# Mutations in a nanobody modelled against a DUF86 domain-containing protein

The nanobody covered a largely helical surface, together with a short connecting loop, on a DUF86 domain-containing protein from Pseudomonadota. All structures and effects on binding described here came from computation, and none was measured. Residues are numbered sequentially along each chain, without an antibody numbering scheme.

Target: MTSLDELRLSDFLQHILDAIERCQRYTSGMDEARFCDDEKTQDAQDAVIRTFEIIGEASNNITKRFPDFAGEHPEIPWRMAIGMRNMLAHGYFTLNLSAIWTTIHRDLPSLHRNLRVLADLIDNQA

Starting nanobody: QVQLQESGGGLVQPGGSLRLSCAASGDVREIHIAGWYRQAPGHQRELVAVKIEFFEPSYTESVKGRFTISRDNARKMVYLQMNSLKPEDTAVYYCNAEIALPSGNPFDEYDYWGQGTQVTVSS

The starting design served as the initial lead, and each mutant was built from, and compared with, the current lead.

## P57V+F107R

Binder P57 (CDR2) grazed target Y92 and N96, while F107 (CDR3) rested against target T63, A70 and W78. The mutant's predicted binding was weaker, and it was set aside. No reliable pose emerged, so contacts could not explain the result or implicate either mutation.

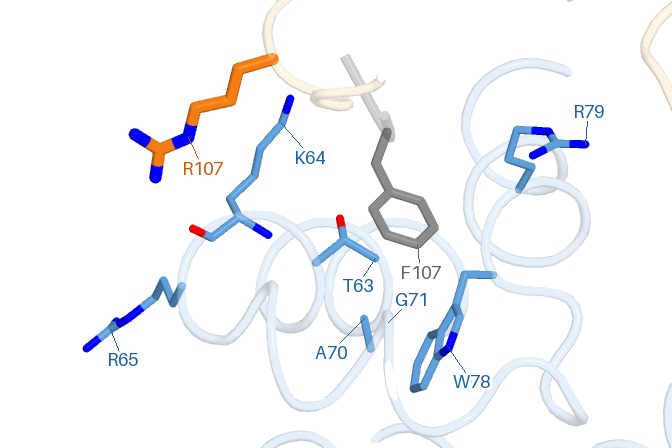
F107R, overlaid on the earlier design's pose near target T63, A70 and W78, with the old side chain gray, the new one orange and target residues blue. In every panel, a dashed line is a polar contact in that particular model; the description keeps to bonds found in a majority of the models.

## I33A+S58G

Binder I33 (CDR1) lay against target N86, and S58 (CDR2) against target Y92 and L95. The pair was expected to improve binding, and the mutant became the lead. Both smaller residues made only glancing contact, but binder I52 reached target Y92, F107 reached target I82, and E109 hydrogen-bonded to target N86. Removing bulk may have let neighboring residues settle closer.

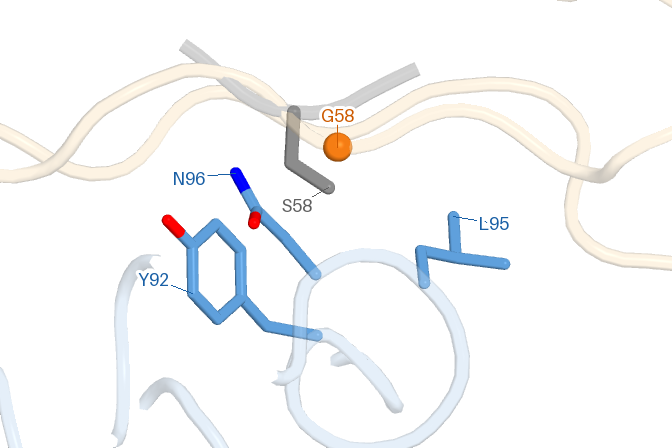
S58G beside target Y92, L95 and N96.

## E53D

Binder E53 (CDR2) formed a salt bridge with target R79. Predicted affinity showed no real departure from the current lead, and E53 stayed. The shorter aspartate kept the bridge, suggesting that the flexible arginine accommodated either length.

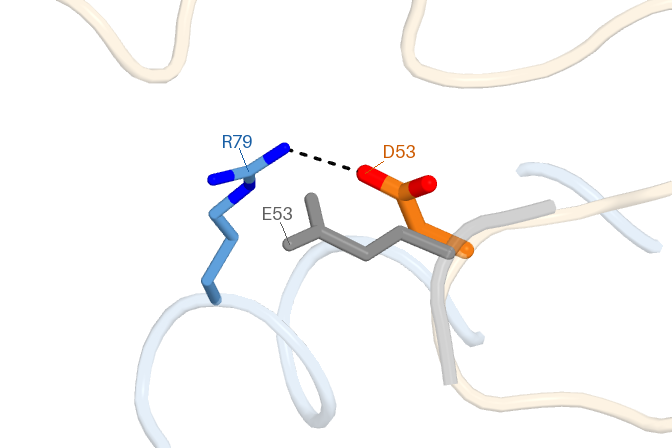
E53D beside target R79.

## N96H+E98K

Binder N96 and E98 (CDR3) both hydrogen-bonded to target H90, and E98 also packed against it. Together, the mutations strengthened modelled binding and were carried forward. Binder H96 packed against target H90 and hydrogen-bonded to both H90 and Y92, while K98 lay against target N86. Histidine's flat, polar ring plausibly suited this aromatic loop, although its contribution was not separated from the lysine's.

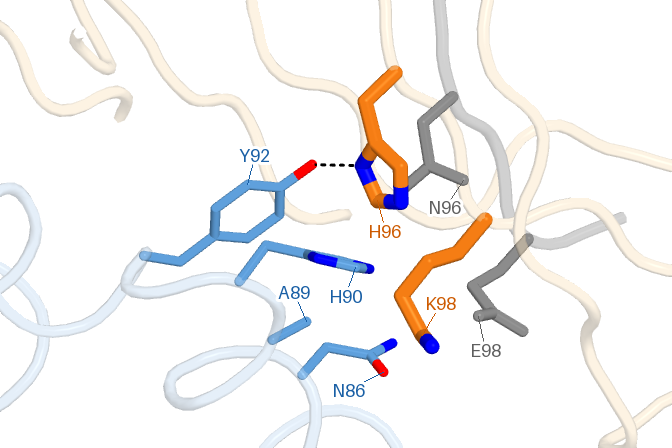
N96H and E98K among target N86, A89, H90 and Y92.

## V50L+F55V

In CDR2, binder V50 contacted target Y92 and L95, and F55 spanned target M80, G83, M84, M87 and T103. Computed binding was far weaker than that of the current lead, which was retained. L50 touched only Y92, and V55 only M87. New hydrogen bonds appeared elsewhere, but binder Y37 and H96 lost their hold on target H90. Valine was probably too small to cover the methionine-rich patch, though V50L may also have contributed.

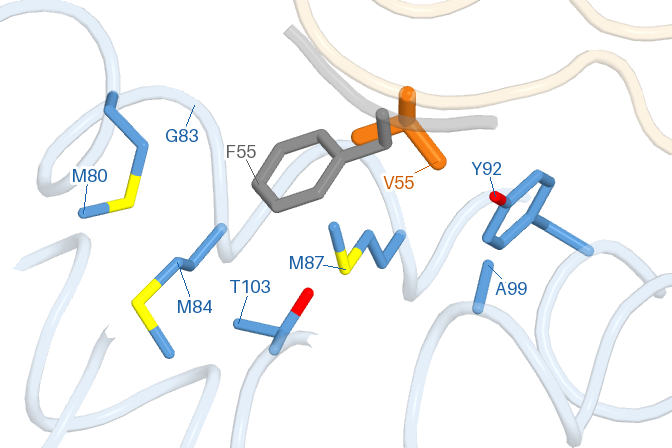
F55V near target M80, G83, M84, M87 and T103.

## F107G

In the current lead, binder F107 leaned on target T63, R79 and I82. Glycine was expected to improve binding and was adopted. The backbone of G107 hydrogen-bonded to target R85, and binder A33 packed against target N86. Losing the ring may have freed CDR3 to bring its main chain toward the arginine.

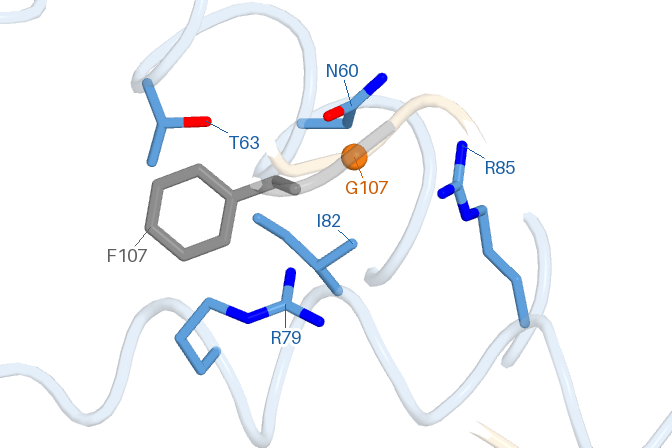
F107G near target T63, R79, I82 and R85.

## E109D

Binder E109 (CDR3) made a salt bridge with target R85 and a hydrogen bond to target N86. Predicted affinity improved, giving a new lead. D109 kept the bond to N86, while binder D108 took over the bridge to R85 and hydrogen-bonded to target N60; binder K98 lost contact with N86. The shorter acid seemingly left room for its neighbor to engage.

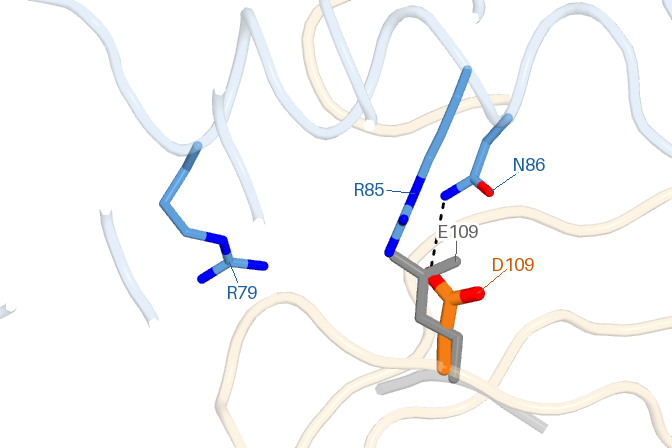
E109D near target R85 and N86.

## G58T

Binder G58 only brushed target L95 and N96. Threonine weakened modelled binding and was not kept. It packed against L95 and hydrogen-bonded to target N96, but binder V50 lost target L95, F55 lost target G83, and D108 lost its bridge to target R85. The added side chain may have displaced better-fitting neighbors.

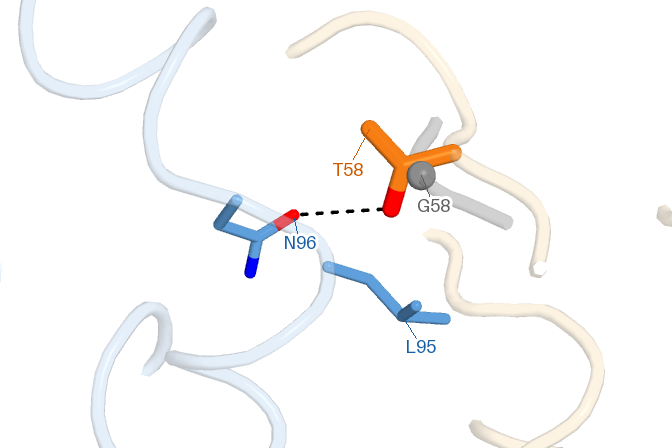
G58T beside target L95 and N96.

## A33I+H96N

These mutations restored two starting residues. Binder A33 lightly touched target N86 and Y92, while H96 packed against target H90 and hydrogen-bonded to Y92. Predicted binding was far weaker, so the lead stood. I33 pressed against N86 and Y92, and binder N96 kept only the bond to Y92. Binder G35 and framework Y37 lost their contacts with target Y92, and Y37 its bond to the H90 backbone. Extra bulk, the missing ring, or both may have unseated this loop.

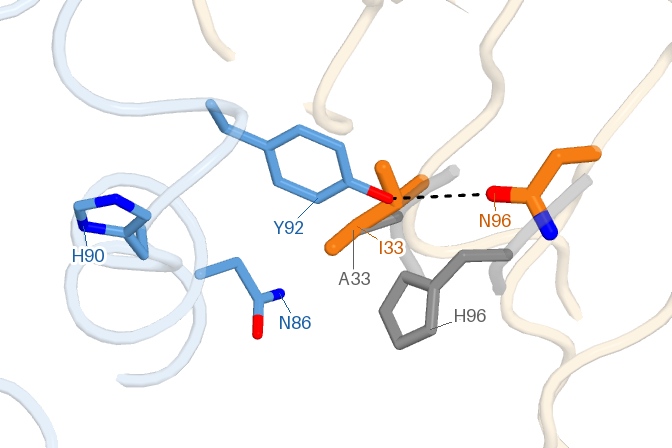
A33I and H96N near target N86, H90 and Y92.

## I52V

Binder I52 (CDR2) contacted target N86, M87 and Y92. Valine was expected to improve binding, and this mutant became the lead. V52 kept N86 and M87 but released Y92, and binder K98 again met target N86. A slightly smaller hydrophobic residue may have fitted more comfortably, though the contacts offered little explanation.

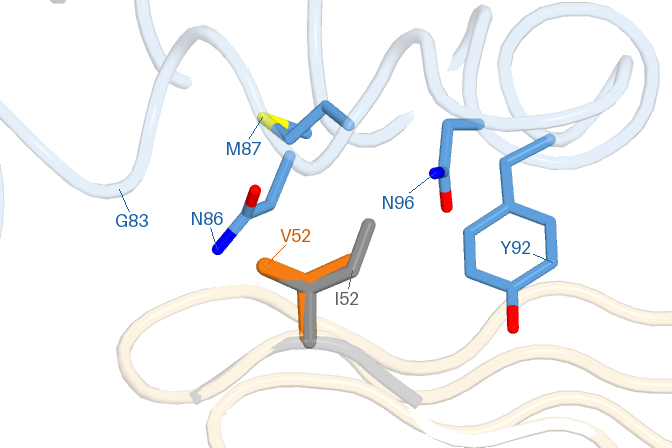
I52V near target N86, M87 and Y92.

## G58Y

Binder G58 still skimmed target L95 and N96. Predicted affinity declined sharply with tyrosine, and glycine remained. Y58 lay against target L95, S98 and A99, while binder D108 lost its bridge to target R85. As with threonine, new local contacts brought no benefit, consistent with bulk here shifting the binder's seating.

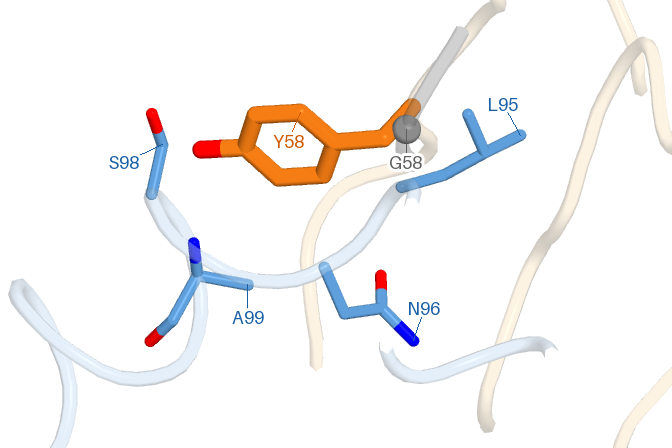
G58Y near target L95, N96, S98 and A99.

## E30D

Binder E30 (CDR1) formed a salt bridge with target R79. The mutation left modelled binding essentially unchanged and was not adopted. D30 preserved the bridge, again suggesting tolerance for either acid. The bridge from binder D108 to target R85 also disappeared, so its loss alone was unlikely to explain the declines elsewhere.

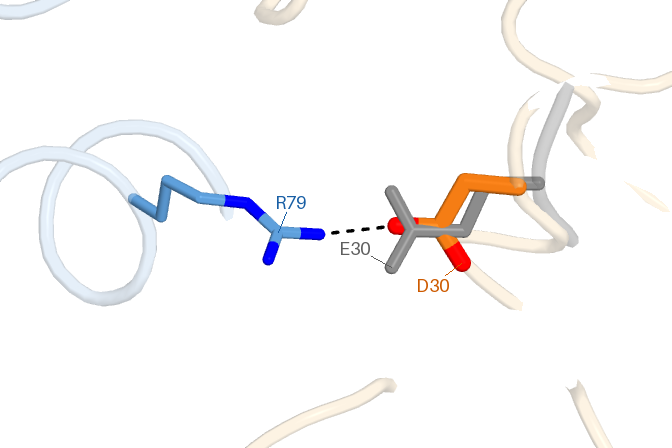
E30D beside target R79.

## G58P+D111H

Binder G58 sat loosely by target L95 and N96, while D111 (CDR3) hydrogen-bonded to and packed against target H90. The mutant was computed to bind far more weakly and was dropped. P58 packed against target L95 and N96, but H111 merely grazed target A89. Binder N105, G107 and D108 lost contacts with target K64, R85 and N60, respectively. Proline's rigid bulk, the lost acid, or both could have disturbed the interface.

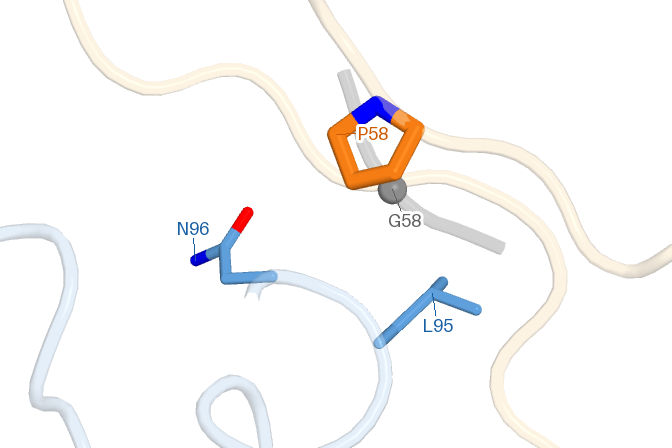
G58P beside target L95 and N96.

## F55L+P102S

Binder F55 covered target M80, G83, M84, M87 and T103, whereas P102 (CDR3) had no consistent target contact. The pair was expected to weaken binding and was not retained. L55 kept M87 but otherwise contacted target N96 and A99, and S102 remained unengaged. Like valine, leucine probably could not replace the ring's broad face, although an effect of P102S on loop shape remained possible.

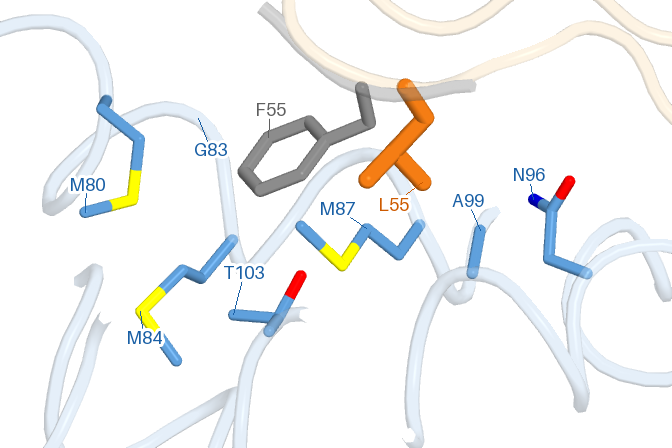
F55L near target M80, M84, M87, N96 and A99.

## V52G+D111S

Binder V52 rested on target N86 and M87, and D111 engaged target H90. Predicted affinity fell steeply, leaving the lead unchanged. Neither G52 nor S111 made lasting contact with the target. The mutant probably suffered from losing hydrophobic packing, a hydrogen bond, or both.

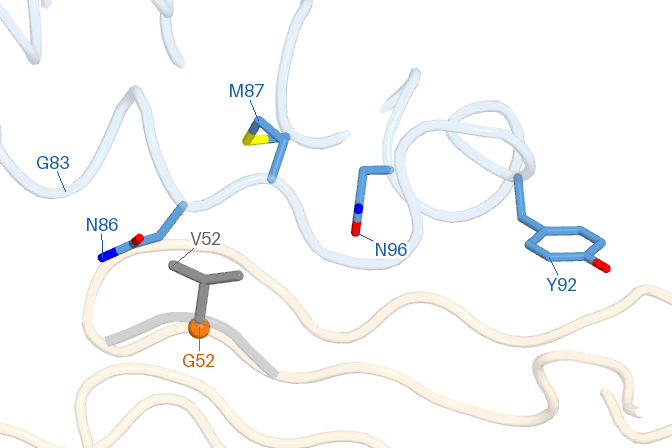
V52G near target N86 and M87.

## Final design and the target's preferences

The best design carried I33A+I52V+S58G+N96H+E98K+F107G+E109D. It had a confidently modelled interface and was predicted to bind far better than the starting nanobody.

Final nanobody: QVQLQESGGGLVQPGGSLRLSCAASGDVREIHAAGWYRQAPGHQRELVAVKVEFFEPGYTESVKGRFTISRDNARKMVYLQMNSLKPEDTAVYYCHAKIALPSGNPGDDYDYWGQGTQVTVSS

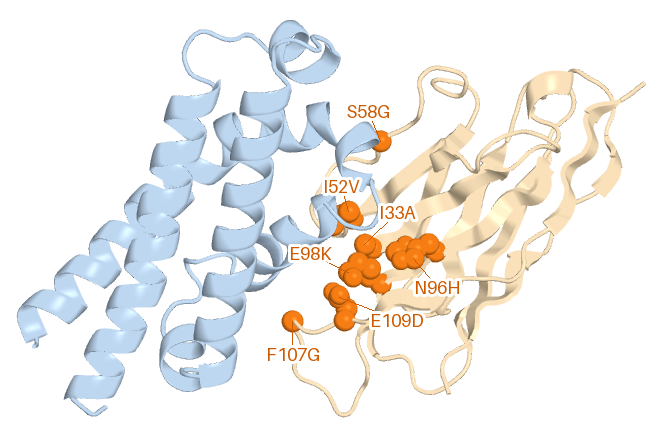
The final complex, with the target pale blue, the binder pale orange and side chains differing from the start shown as orange spheres.

The predictions favored phenylalanine at binder position 55 over the target's methionine-rich patch, with valine at 52 against target N86 and M87. Target H90 and Y92 were held by binder Y37, H96 and D111, with L47 and V50 covering Y92 and L95. Target R79 accepted either acid at binder position 30 or 53. In CDR3, the favored arrangement placed G107's backbone by target R85, D108 among target N60, K64 and R85, and D109 and K98 by target N86.

The predictions also favored staying small at binder position 33 and keeping glycine at 58. They argued against any added side chain at 58 and, on the evidence of paired mutations only, against enlarging 33, replacing F55 with an aliphatic residue, removing the side chain at 52, or giving up H96 or D111.